Interviewer: What is the target, and where is the site?

Designer: It is DnaJ homolog subfamily C member 12, a co-chaperone from jawed vertebrates. The binder, an antibody Fv, is modelled against a mostly helical surface with a few loop residues.

Interviewer: Here is the target sequence: MDAILNYRSEETEDYYTLLGCDELSSVEQILTEFKLRALECHPDKHPENSKAVETFQKLQKAKDILTNEESRARYDHWRRSQVSMPFQQWEALSDSVKMVGFSLG

And here is the starting antibody: VH: QVQLVQSGAEVKKPGASVKVSCKASGYSLTIYNYEWVRQAPRQGLEWMGEISGSTGNTRLNQKFKDRVTMTRDTSTSTVYMELSSLRSEDTAVYYCARNSGVVPLGYWGQGTLVTVSS VL: DIVMTQTPLSLSVTPGQPASISCRSSQSLLDSKGGSDLYWYLHKPGQPPQLLIYEFSNRFSGVPDRFSGSGSGTDFTLKISRVEAEDVGVYYCMQESPDSNTFGGGTKVEIK

The two are predicted to dock like this:
């Protein structure tokens, strides 16, 4: 077991789990769960709480990815592939491949 | 202190395009989503669409889908709305607003008057 | 699109008297948790619109407690318990849904 196999940091938290949803959840359900969770850490209510802002950013990113058809499909593909790379890093590589004319097929 | 500062008034001919900018300060652009709303003379508010500061994903009013493009530039903390094939009925004040998730349209820019004269 | 219908179109109120504005949606706005994505805005002359009520009944920061929102399903109400001169303007309801956001047609409030 090497360093590559140990790359499952807390920073790779599942977007569905973060929002209390699953891959069968509708966009409406995801938005509803997001709003309930975001209320407790909303930056407008906690302007000087950097931890609340950080939590809100995580919720917002998860919601934005999972409520758009194209980005959700990419996220679900990443989940099924079980690669040991964080989604944000994997997505950035996929975008770079598209920019140079490669197709992930 | 949150501020949304929009670009200045524009006068356009029918068939042209207009691109309105909205510069956000306070928090990073990538924390929030941004909305565009317009108001034509003697009319109500009309939602045009939303762009994610984080992902660039958009949600557009079908009325404008073929004519509106929304983009953002995280390095300058600026969102943009471009409306093409302008008509006289597009004369309006165009507002950007910040959607903070629970509180949509809680903070608004000052508005940008776009006049389309035939 | 969900159509939002506001009544009345305008209202003239003696200072200190109550005002009530109705907003009806063409579809239920009830979400899976029993709430609704229904919002109230005030557009004063010469200013951008400002948020009053979010999630149908919650006052936004800095909004006086004379403003209250209520409702369920398709029928929502904004009440002003005692109208003041600074409350003059056009009031809009708005719904937020995955496909689109839509505003009501507006209710102009004037002082008599």

How should I read the results?

Designer: All structures and outcomes come from computation, with nothing measured by experiment. H: and L: mark the antibody's heavy and light chains, target residues have no prefix, and numbering is sequential along each chain. Each mutant is compared with the working design, the best so far.

Interviewer: The first mutant combines H:S54T, H:G101S and L:Y54R. What happens?

Designer: H:S54 grazes K61 and D64, H:G101 brushes F34, K35 and Q60, and framework residue L:Y54 has no stable contact. The combination is computed to be unfavorable. No reliable pose emerges, so contacts cannot show which swap is responsible.

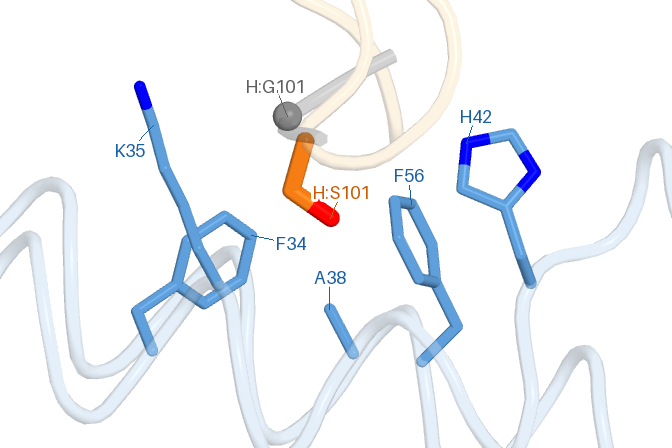
H:G101S laid onto the earlier pose, with the old residue gray, the new one orange, and target residues including F34, K35 and F56 blue. Here and below, any dashes link polar atoms that lie close in one sampled model; a bond that most other predictions lack is treated as absent in the text.

Interviewer: What about H:Y32E, H:N57S and L:D31Y?

Designer: H:Y32 rests against P43 and F56. H:N57 touches N68 and hydrogen-bonds to S71 and the D64 backbone, while L:D31 meets T32. This set is computed to be strongly unfavorable, and its placement is uncertain. Putting a charge where a ring covers nonpolar residues may contribute.

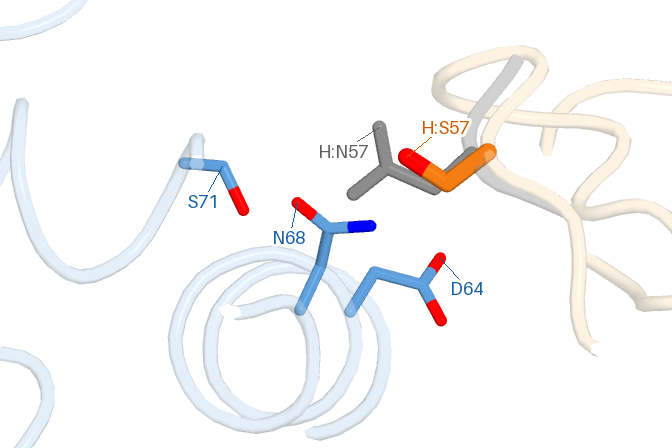
H:N57S beside D64, N68 and S71.

Interviewer: And H:I31Y, H:N33H and H:S100W?

Designer: H:I31 lies against F56 and Q57, its backbone bonding to Q60. H:N33 and H:S100 hydrogen-bond to D64 and H42, respectively. Replacing all three is computed to be highly unfavorable. There is no trustworthy pose, but each side chain grows, so crowding and broken hydrogen bonds are plausible.

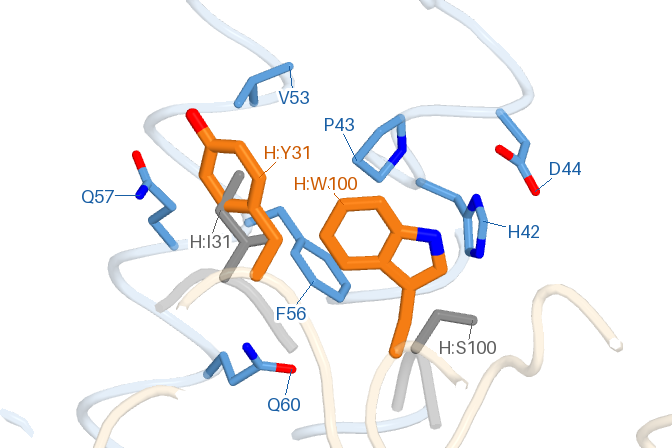
H:S100W and H:I31Y among H42, F56, Q57 and Q60.

Interviewer: How does H:T55V fare?

Designer: This CDR-H2 threonine sits against K61 and I65. The swap is computed to be favorable and enters the working design. Valine keeps both neighbors and adds D64, though H:Y27 loses contact with P43. Exchanging a hydroxyl for a methyl preserves the shape and probably suits I65 and the hydrocarbon stem of K61.

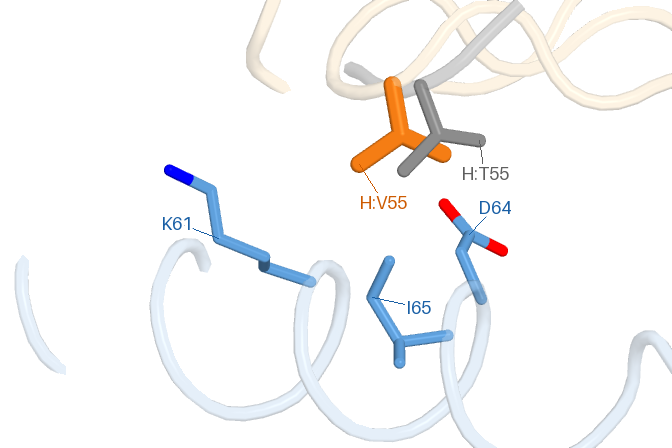
H:T55V with K61, D64 and I65.

Interviewer: What does H:S54R do next door?

Designer: The serine only skims K61 and D64. Arginine is computed to be very unfavorable, leaving no dependable pose. It could in principle pair with D64, but its bulk, or repulsion from K61, may outweigh that.

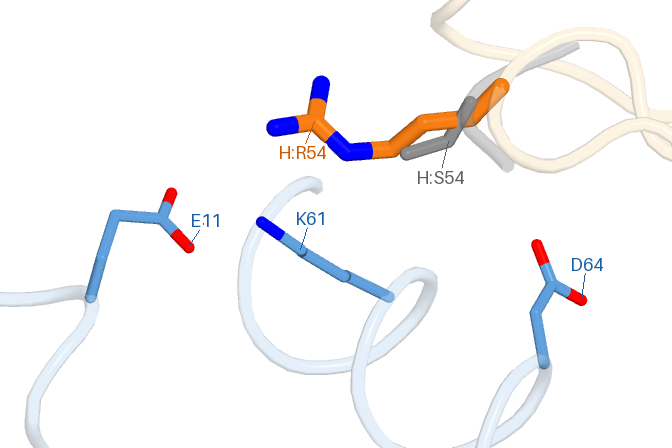
H:S54R with E11, K61 and D64.

Interviewer: And L:Y39W on the light chain?

Designer: This CDR-L1 tyrosine hydrogen-bonds to K35. The computed effect is unfavorable. Tryptophan finds no lasting contact, and both the L:E55 salt bridge to K35 and the H:S100 backbone bond to H42 disappear. The larger ring lacks the hydroxyl and probably disturbs the arrangement around the lysine.

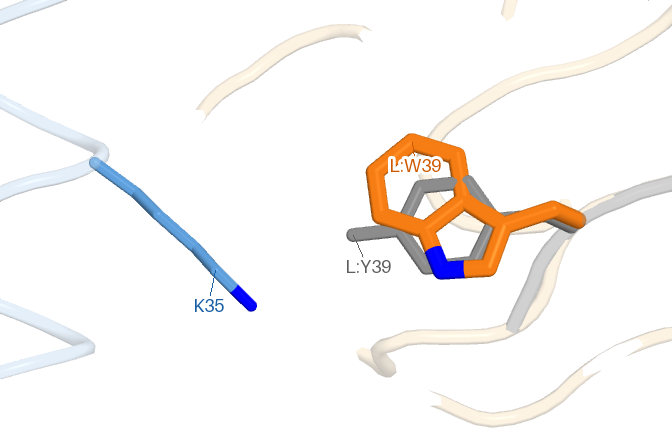
L:Y39W next to K35.

Interviewer: What comes of H:I31V, H:Y32F and H:V102T?

Designer: In the working design, H:I31 contacts F56, Q57 and Q60, H:Y32 touches F56, and H:V102 meets A38, L39 and H42. Together the swaps are computed to be favorable, and all are carried forward. H:V31 keeps the same contacts, H:F32 reaches H42 and P43 as well as F56, and H:T102 trades H42 for K35. H:Y27 also returns to P43 and bonds to its backbone. Slightly smaller side chains may let CDR-H1 settle closer, but no single swap can take the credit.

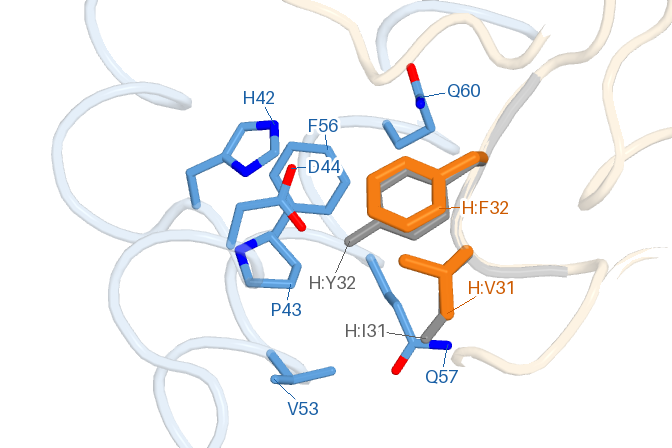
H:I31V and H:Y32F near H42, P43, F56 and Q57.

Interviewer: What about H:F32M?

Designer: The phenylalanine nestles against H42, P43 and F56. Methionine is computed to be unfavorable there. It retains P43 and F56 but misses H42, and H:T102 loses L39. A flexible chain seems to fill this spot less well than a flat ring, although both are nonpolar.

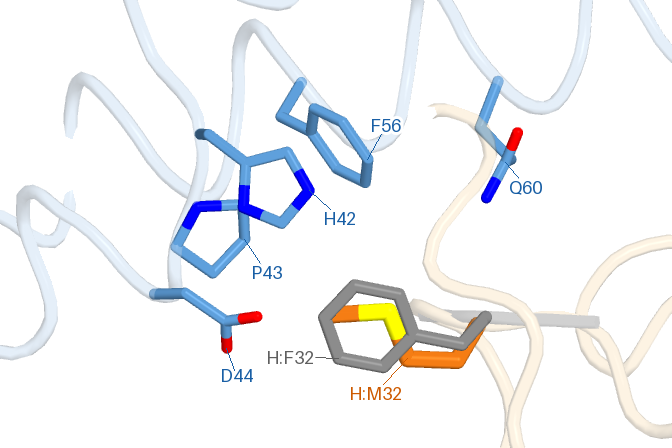
H:F32M with H42, P43 and F56.

Interviewer: And H:S28D in the same loop?

Designer: The serine has no consistent target partner. This mutant is computed to be about neutral and is not kept. Aspartate just grazes Q57, while H:Y27 loses its contacts with P43. The position is probably too peripheral to matter much.

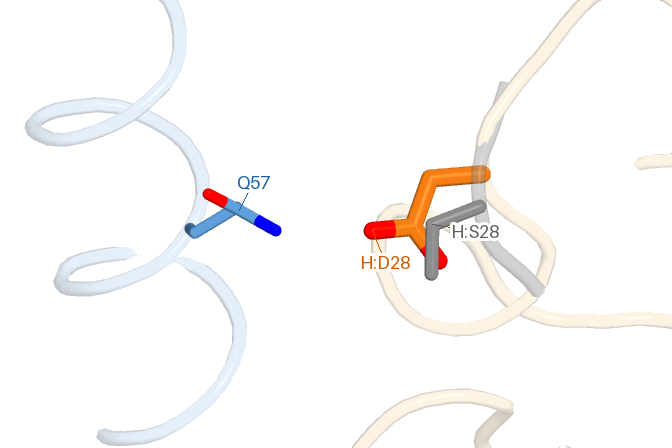
H:S28D near Q57.

Interviewer: How do H:V55H, H:R98A and L:E55R fare together?

Designer: H:V55 leans on D64 and I65, H:R98 forms a salt bridge with D44, and L:E55 forms one with K35. The result is computed to be severely unfavorable, with no reliable placement. Removing both charge pairs and putting arginine near K35 are likely costs, though the histidine's share cannot be separated.

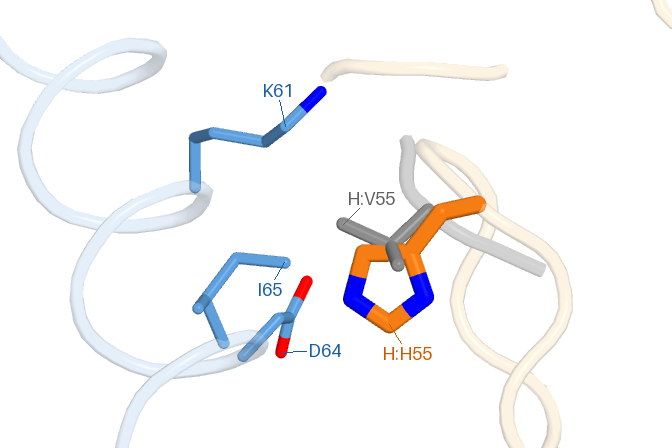
H:V55H beside K61, D64 and I65.

Interviewer: What happens with H:N57L?

Designer: This CDR-H2 asparagine bonds to the D64 backbone and touches N68. Leucine is computed to make little difference, so asparagine stays. The hydrogen bond goes, but leucine meets I65 and N68, and H:V55 picks up K61. Added nonpolar contact may offset the lost bond.

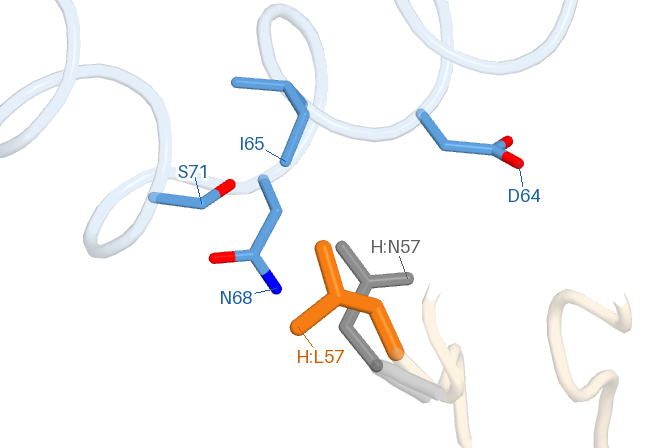
H:N57L among D64, I65, N68 and S71.

Interviewer: And H:G101I, L:D37L and L:Y39F?

Designer: The CDR-H3 glycine lightly touches F34, K35 and Q60. L:D37 holds K35 by a salt bridge, and L:Y39 by a hydrogen bond. This trio is computed to be strongly unfavorable. Isoleucine reaches F34 and F56, and leucine touches K35, but both polar links vanish. So do the L:E96 bridge to K35, the H:S100 bond to H42 and the L:K33 contact with L36. Stripping partners from a charged lysine is probably costly, although the isoleucine may also contribute.

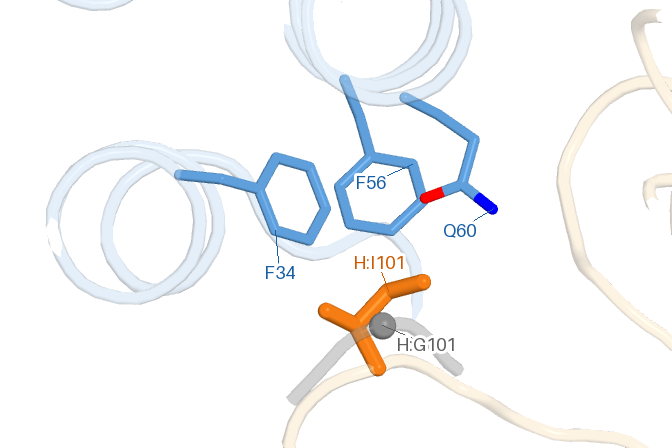
H:G101I with F34, F56 and Q60.

Interviewer: What does H:G101F do alone?

Designer: It replaces the same glycine, with its faint contacts to F34, K35 and Q60. The swap is computed to be unfavorable by a wide margin. The ring lies against F34 and F56, but L:Y39 loses its bond to K35. The loop may need glycine's small size or backbone freedom, which would also fit the mutants carrying serine and isoleucine here.

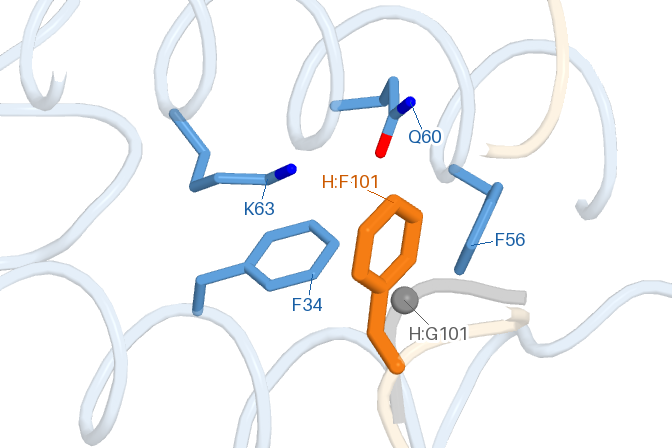
H:G101F amid F34, F56, Q60 and K63.

Interviewer: How about H:F32T?

Designer: The ring being replaced contacts H42, P43 and F56. Threonine is computed to be very unfavorable, and the pose becomes uncertain. A short, polar side chain probably cannot span this patch, which methionine at least partly covers.

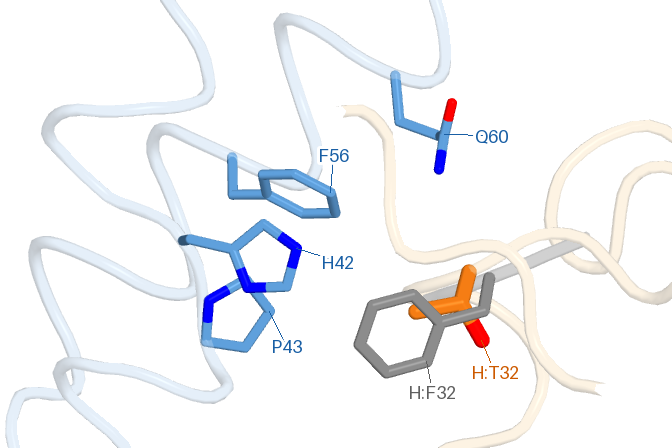
H:F32T near H42, P43, F56 and Q60.

Interviewer: And H:N99Q?

Designer: This CDR-H3 asparagine only just reaches Q60. Glutamine is computed to be favorable and joins the working design. It hydrogen-bonds to Q60, probably because an extra methylene brings the amide within range. Nearby, H:Y27 and H:V31 gain V53, and H:T102 gains F34. In exchange, H:V31 loses Q57, H:F32 loses H42, and H:S100 gives up its backbone bond to H42.

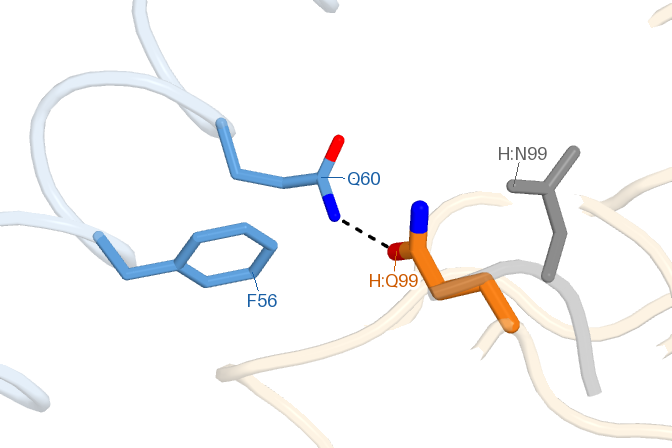
H:N99Q with F56 and Q60.

Interviewer: Which design is best overall?

Designer: The one carrying H:I31V, H:Y32F, H:T55V, H:N99Q and H:V102T, with the light chain unchanged. It is computed to be far more favorable than the start, and its interface is predicted with confidence. Its sequence is: VH: QVQLVQSGAEVKKPGASVKVSCKASGYSLTVFNYEWVRQAPRQGLEWMGEISGSVGNTRLNQKFKDRVTMTRDTSTSTVYMELSSLRSEDTAVYYCARQSGTVPLGYWGQGTLVTVSS VL: DIVMTQTPLSLSVTPGQPASISCRSSQSLLDSKGGSDLYWYLHKPGQPPQLLIYEFSNRFSGVPDRFSGSGSGTDFTLKISRVEAEDVGVYYCMQESPDSNTFGGGTKVEIK

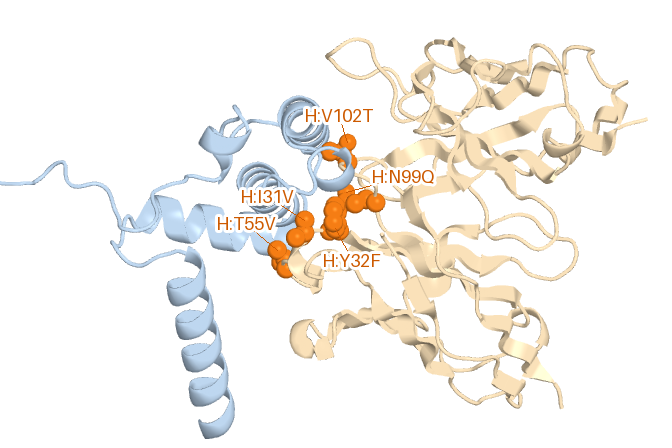
The whole complex, with the target pale blue, the antibody pale orange, and side chains that differ from the start as orange spheres.

Interviewer: So what does this target want from a binder?

Designer: The predictions favor surrounding K35 with acidic and hydroxyl partners, namely L:D37, L:E55, L:E96 and L:Y39. Positive side chains answer the target's acids, H:R98 pairing with D44 and L:K33 with E33.

At P43 and F56 they favor an aromatic ring, H:F32, accompanied in the best design by H:Y27 and H:V31. Beside I65 they prefer the compact, nonpolar H:V55, and at Q60 an amide long enough to reach, H:Q99. Small polar residues complete the modelled interface, with H:N33 and H:S52 bonding to D64 and H:S100 to H42. H:S28 and H:N57 each tolerate the one swap tried alone there.

The predictions argue against bulk at H:G101, arginine at H:S54, losing the ring at H:F32, and removing K35's polar partners, even in exchange for new nonpolar contact.